Student: The target is XisI, a DNA element excision controlling factor from cyanobacteria. Its site is mostly loops, flanked by strand and helix residues.

Target sequence: MDKLTEYSAIIRRILAEYVQLCNHRPNQDIETFLIVDEPNGHYIWMNLGWQKGDRITGMTVYIRLQNGKICIEEDWTENGIANDLVGAGINKEDIVLAFHEPKMRQYTDFAAAS

Starting two-helix minibinder: SDAARRIRKFLEYLIRLFFTMLGAFLRKNPDASAQEVADFTRELAGEFLSRFIRRLKIVAREQ

The predicted pose of the binder on its target:
Amino acid sequence: MDKLTEYSAIIRRILAEYVQLCNHRPNQDIETFLIVDEPNGHYIWMNLGWQKGDRITGMTVYIRLQNGKICIEEDWTENGIANDLVGAGINKEDIVLAFHEPKMRQYTDFAAAS
Amino acid sequence: SDAARRIRKFLEYLIRLFFTMLGAFLRKNPDASAQEVADFTRELAGEFLSRFIRRLKIVAREQ
């Protein structure tokens, strides 16, 4: 299994596990699901609904797999999704914390450029 | 409470990330002045505070 295929499978598994946990105790007003565009490398943990009159629409995690790099565009998880990916065997040098401004990425433990 | 525990875990994550990035800045800029370090720290702290506050709102909505 090549690196790109392995990374895609890890990303899908980890995000699917989180989505499954959310759906284990469903909120009737909020839907949680995984959106995947495999050919273009997009993986989205999405939430939609209404809560106390407020529209809920947003991504808890958005990951792009581009040019052999895993770009984390959104991450609102408690422990940082990048840490889950590293724990699953993904190299830190292949992860970009893209929710930081480009100039700040060089100061992370992860890659500075995609 | 469960909310407090979740907020604490997120704060711990942010603190680790914050000081990792500050440490990297200092290593890559060994000749930085105290003012330059203060400016970088202020910018980084602002980013992290905004993320923490946004997380608090998310947890509050889940109540």

Tutor: All structures and binding outcomes here are predicted from models of the interface, not measured.

Student: On helix 2, binder Arg55 hydrogen-bonds to the target's Trp76 backbone and salt-bridges its Glu78. Does R55Y strengthen the binder's hold?

Tutor: Yes, predicted binding strengthens greatly, making this design the current lead. Tyr55 gives up both links and packs against target Trp76, suggesting that an aromatic neighbour suits the indole ring.

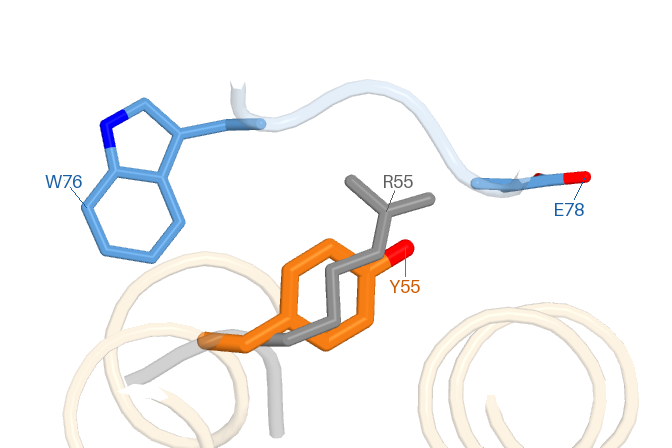
R55Y beside target Trp76 and Glu78, with the old side chain gray, the new one orange and target residues blue. Here and below, any dashes link polar atoms that lie close in one sampled model; some don't hold up in repeat predictions, and the text doesn't count them.

Student: Binder Phe25, on helix 1, rests on target Tyr107, while binder Glu47, on helix 2, grazes target His100, Glu101 and Met104. Gain, loss or no change from F25Y with E47I?

Tutor: A predicted gain, so both join the current lead. Tyr25 keeps the ring contact, and Ile47 settles against target Met104. Replacing an acid near target Glu101 with a nonpolar group may help, but neither mutation is tested alone.

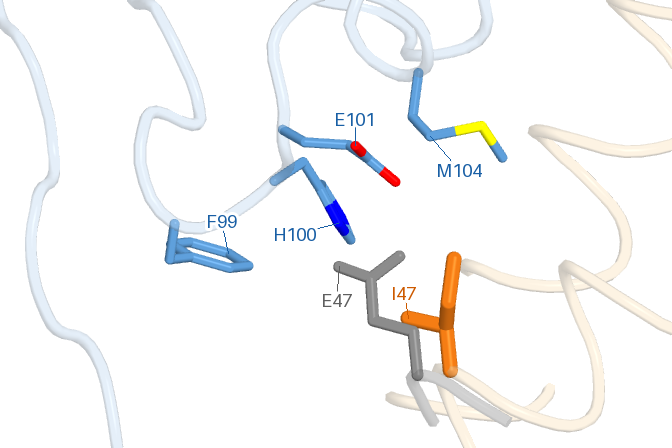
E47I with target Phe99, His100, Glu101 and Met104.

Student: Binder Phe10, on helix 1, lies against target Trp76, Thr77 and Glu78; Asn29, in the binder's loop, skims target Tyr107. Your call on F10Q with N29M: keep, cut or indifferent?

Tutor: Cut; predicted binding worsens sharply. Gln10 hardly reaches those three residues, and Met29 stays peripheral. Lost aromatic packing is the likely cause, though the effects aren't separated.

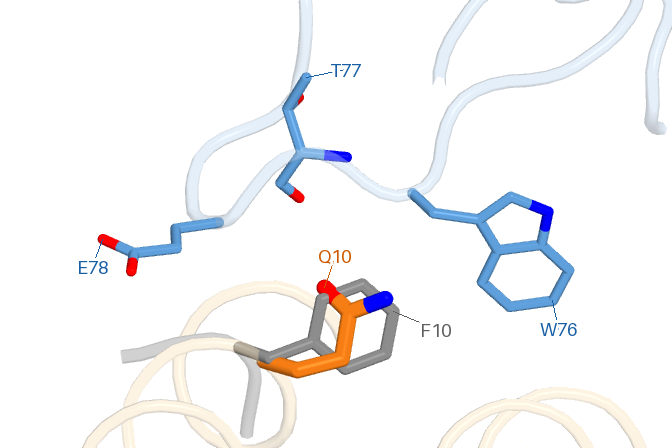
F10Q with target Trp76, Thr77 and Glu78.

Student: True or false: N29Y, replacing that same asparagine at the fringe of target Tyr107, weakens binding.

Tutor: True, in the model. Tyr29 packs against target Tyr107, but binder Lys28 loses that contact while gaining a hydrogen bond to target Gln106. The ring may displace its neighbour.

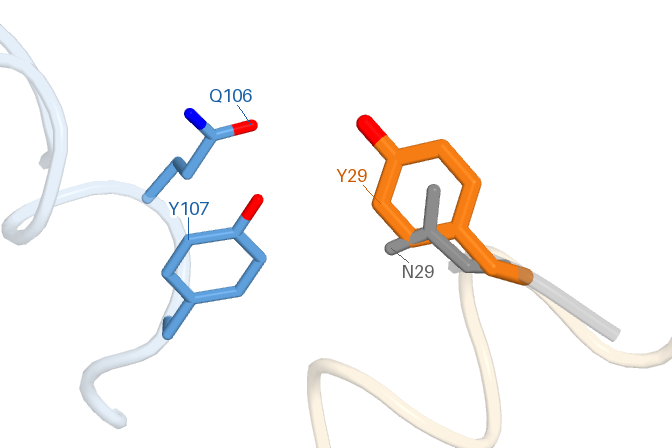
N29Y with target Gln106 and Tyr107.

Student: On helix 1, binder Tyr13 covers target Asn79 and Gly80, and binder Lys28 leans on target Tyr107. Does Y13Q with K28V tighten the hold?

Tutor: No, predicted binding gets weaker. Gln13 hydrogen-bonds to the target backbone at Thr77 and Glu78 but leaves Gly80; Val28 still meets target Tyr107. The new bonds may not repay the lost ring, although either mutation could be responsible.

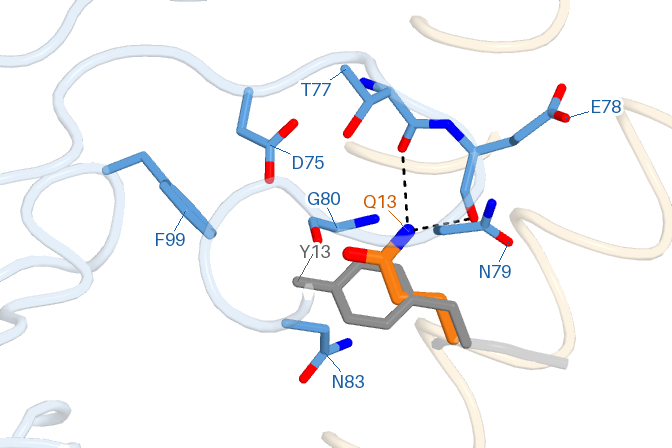
Y13Q with target Thr77, Glu78, Asn79 and Gly80.

Student: Binder Arg54, on helix 2, touches target Trp76. Gain, loss or no change from R54Q?

Tutor: No real change is predicted, so Arg54 stays. Gln54 touches the same ring, suggesting the charge is dispensable.

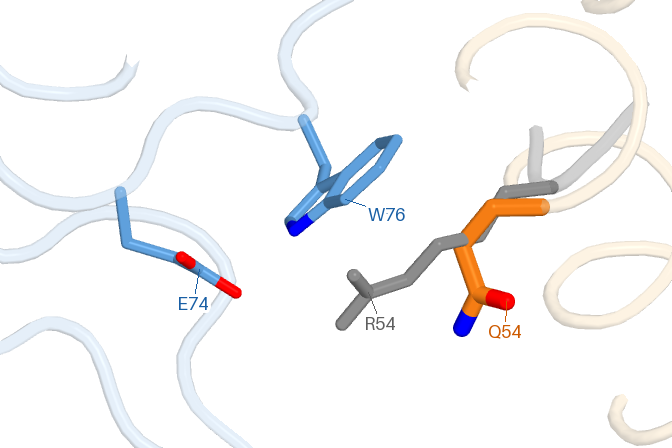
R54Q with target Glu74 and Trp76.

Student: Back to binder Phe10, against target Trp76, Thr77 and Glu78. Keep, cut or indifferent on F10Y?

Tutor: Cut; modelled binding worsens. Tyr10 has the same partners, so contacts don't explain it. Perhaps the hydroxyl is costly to bury.

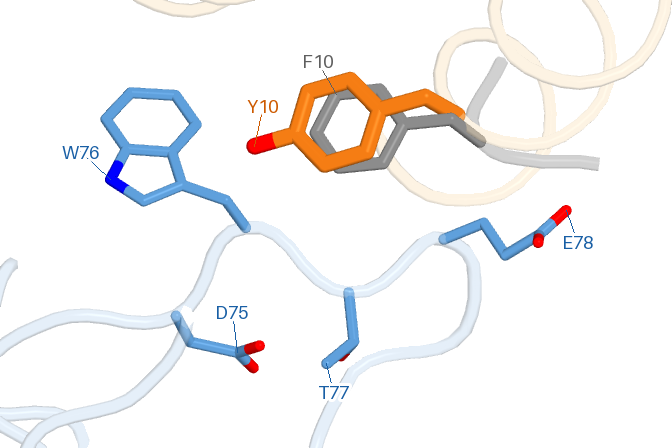
F10Y with target Trp76, Thr77 and Glu78.

Student: Binder Phe40, on helix 2, contacts target Met104 and Tyr107. True or false: F40V makes a weaker binder.

Tutor: True, it is predicted to be weaker. Val40 makes no lasting target contact, probably because it is too short.

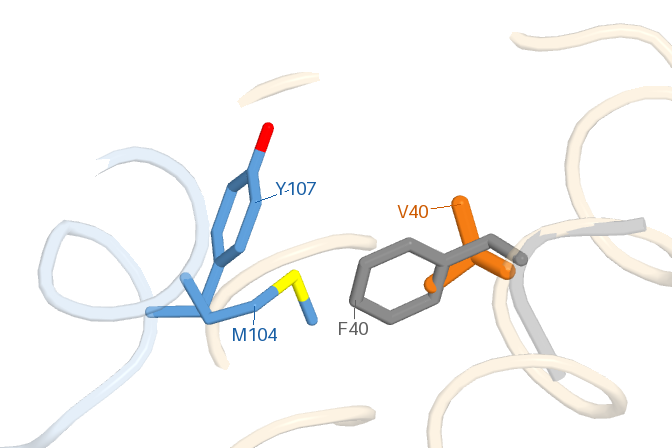
F40V with target Met104 and Tyr107.

Student: Binder Arg51, on helix 2, hydrogen-bonds to the target's Asp75 backbone and lies against its Trp76 and Phe99. Does R51L strengthen binding?

Tutor: No, computed binding gets far weaker. Of those partners, Leu51 retains only Trp76. Arginine probably fits because it combines reach with a hydrogen-bonding tip.

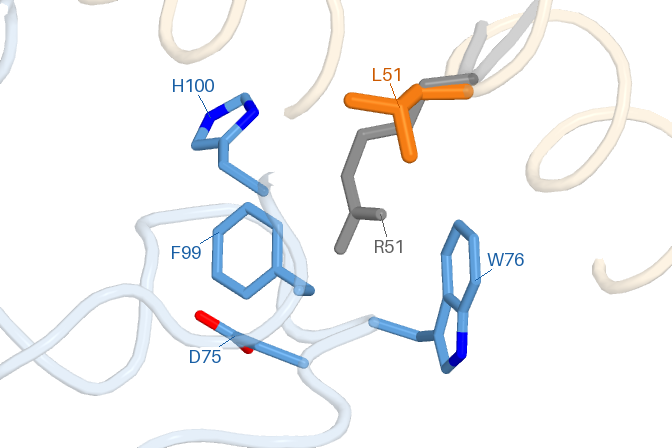
R51L with target Asp75, Trp76 and Phe99.

Student: Binder Leu17, on helix 1, just brushes target Leu97 and His100. Gain, loss or no change from L17K?

Tutor: A predicted loss. Lys17 hydrogen-bonds to target His100, but pulling a charge away from water may cost more than that bond returns.

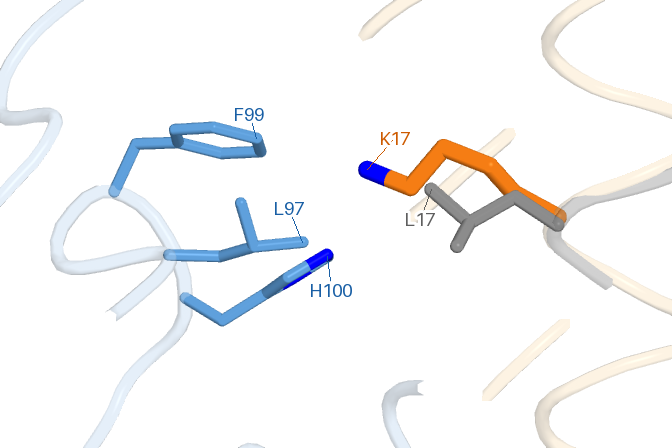
L17K with target Leu97, Phe99 and His100.

Student: In the current lead, Arg6 on helix 1 only grazes target Glu78. Keep, cut or indifferent on R6N?

Tutor: Indifferent; predicted binding is flat, and Arg6 stays. Target Glu78 gains contacts with binder Asn6 and Tyr55 but loses a salt bridge to binder Arg5, perhaps an even trade.

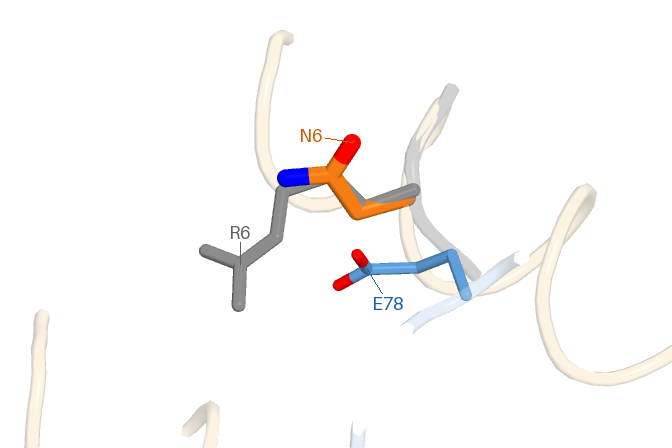
R6N with target Glu78.

Student: Binder Glu62, ending helix 2, scarcely reaches target Gln51. True or false: E62L weakens binding.

Tutor: False; predicted binding barely shifts. Leu62 only skims target Ile30 and Gln51, probably too lightly to matter.

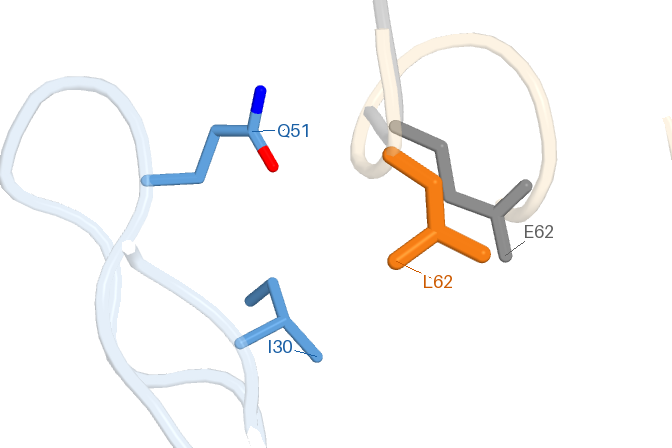
E62L with target Ile30 and Gln51.

Student: Next door, binder Arg61 rests on target Ile56. Does R61A strengthen the hold?

Tutor: No, modelled binding stays roughly where it was. Ala61 hardly meets target Gln51 or Ile56, so the original packing seems to contribute little.

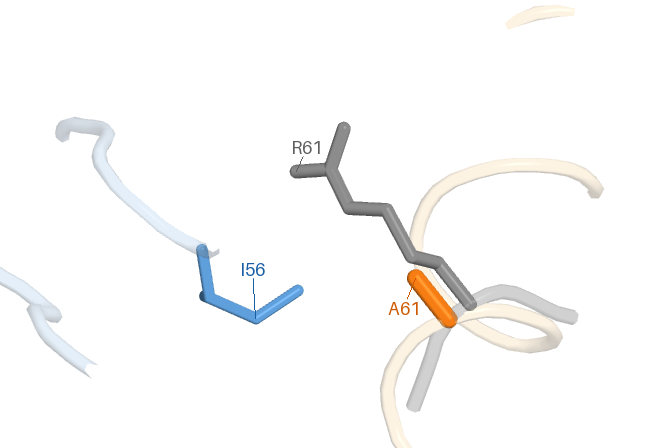
R61A with target Ile56.

Student: Return to binder Phe40, on target Met104 and Tyr107. Gain, loss or no change from F40M?

Tutor: Essentially no predicted change, so Phe40 stays. Met40 keeps only target Met104, which binder Leu44 now also packs against. Unlike valine, methionine seems long enough to substitute.

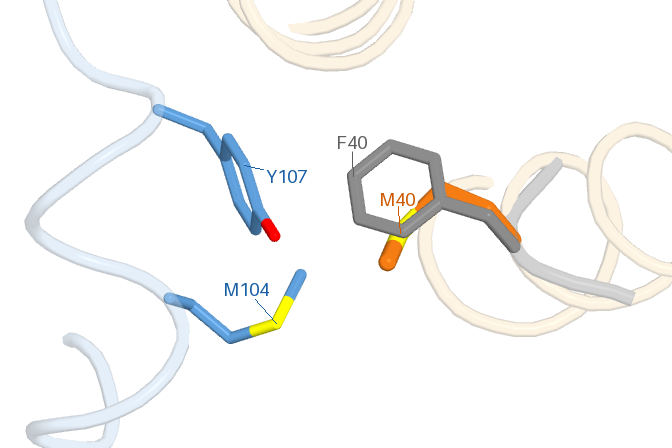
F40M with target Met104 and Tyr107.

Student: Binder Lys9, on helix 1, lies against target Glu78. Your call on K9E: keep, cut or indifferent?

Tutor: Keep; predicted binding improves, and this design becomes the current lead. Glu9 still touches target Glu78, whose salt bridge switches from binder Arg5 to Arg6, while binder Tyr13 also packs against it. That rearrangement may outweigh having two acids close together.

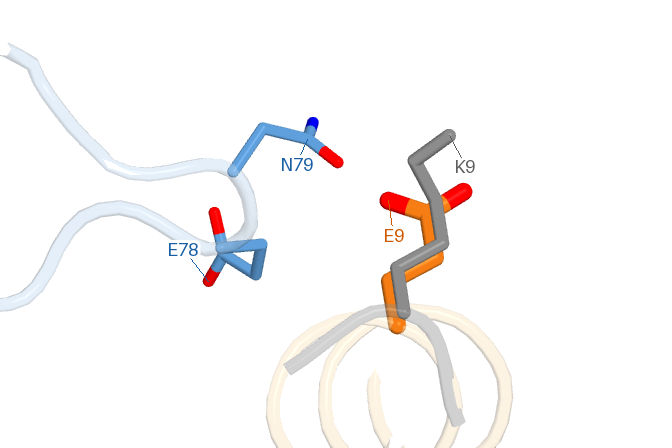
K9E with target Glu78 and Asn79.

Student: Binder Glu62 still grazes target Gln51. True or false: E62Y makes a weaker binder.

Tutor: False; computed binding hardly moves, and Glu62 stays. Tyr62 packs against target Ile30, Asn47 and Ile56, but extra contact at this edge apparently adds little.

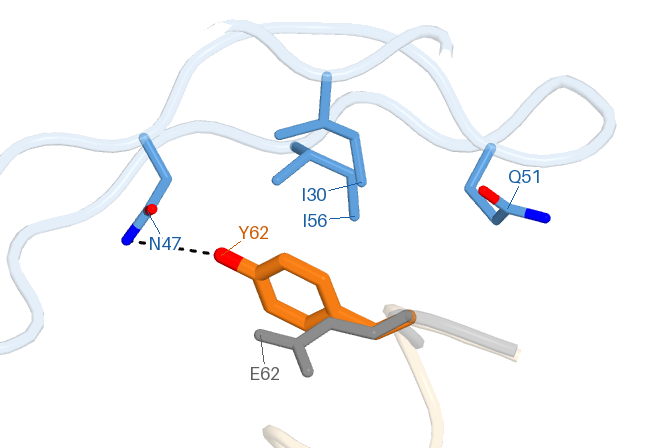
E62Y with target Ile30, Asn47, Gln51 and Ile56.

Student: Binder Leu44, on helix 2, lightly touches target Met104. Does L44E strengthen binding?

Tutor: No, predicted binding gets much weaker. Glu44 hydrogen-bonds to target His100, but binder Ile47 loses target Met104 and binder Tyr13 loses target Glu78. A charge among nonpolar side chains probably unsettles the wider packing.

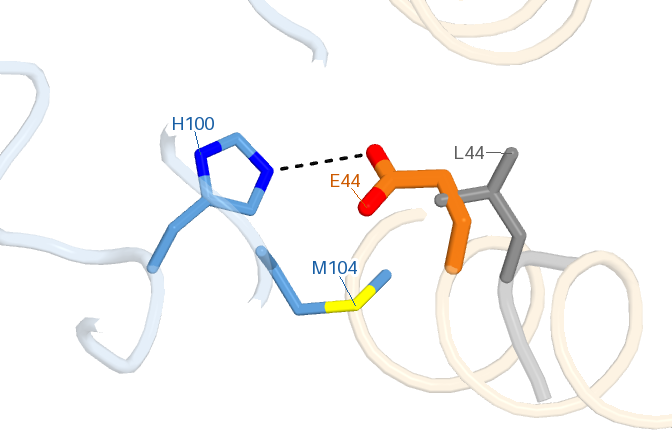
L44E with target His100 and Met104.

Student: Binder Arg61 now hydrogen-bonds to the target's Arg55 backbone, besides touching its Ile56. Gain, loss or no change from R61V?

Tutor: No appreciable change is predicted. Val61 keeps the packing without the bond. As with alanine, arginine appears dispensable here.

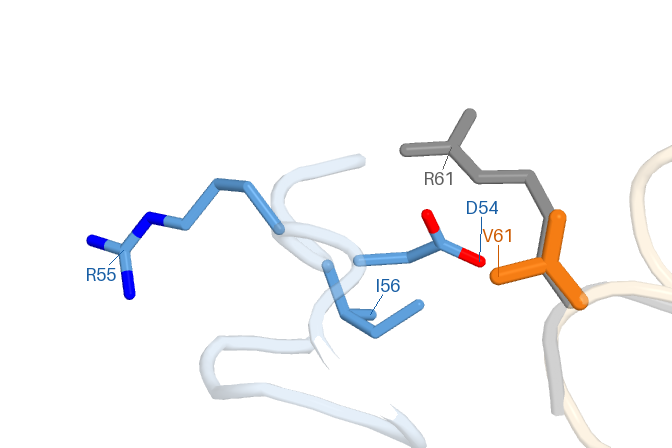
R61V with target Asp54, Arg55 and Ile56.

Student: Which design is best overall?

Tutor: The one carrying R55Y, F25Y, E47I and K9E. It is predicted to bind far better than the start, with a confidently modelled interface.

Its sequence: SDAARRIREFLEYLIRLFFTMLGAYLRKNPDASAQEVADFTRELAGIFLSRFIRYLKIVAREQ

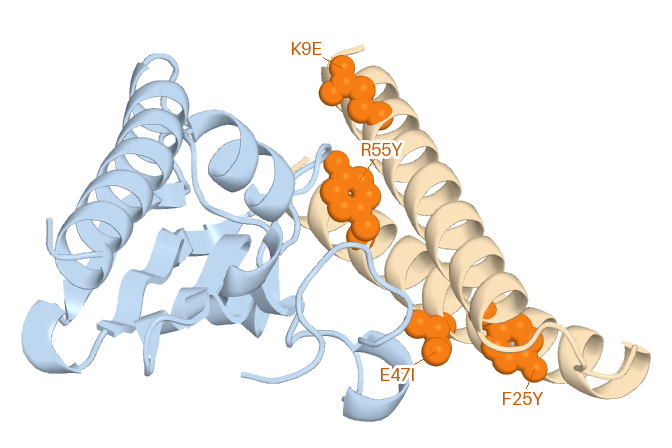
The final complex, with the target pale blue, the binder pale orange and side chains that differ from the start as orange spheres.

Student: What does this target want from a binder?

Tutor: The predictions favor covering two patches. Around the target's Trp76 loop, they favor binder Tyr55 for aromatic packing, Phe10 without an added hydroxyl, and Arg51 for its reach and backbone hydrogen bond. Glutamate beats lysine at binder position 9, and Tyr13 may matter too, though it changes only in a pair.

Around target His100, Met104 and Tyr107, they favor a largely nonpolar face: phenylalanine or methionine at binder position 40, leucines at 17 and 44, and Tyr25 together with Ile47. Binder Met21 also spans this patch but is never varied.

Binder positions 6, 54, 61 and 62 tolerate the substitutions tried. The predictions argue against shortening the side chains at 40 or 51, putting tyrosine at 29, and placing lysine at 17 or glutamate at 44, even when that charge brings a new hydrogen bond.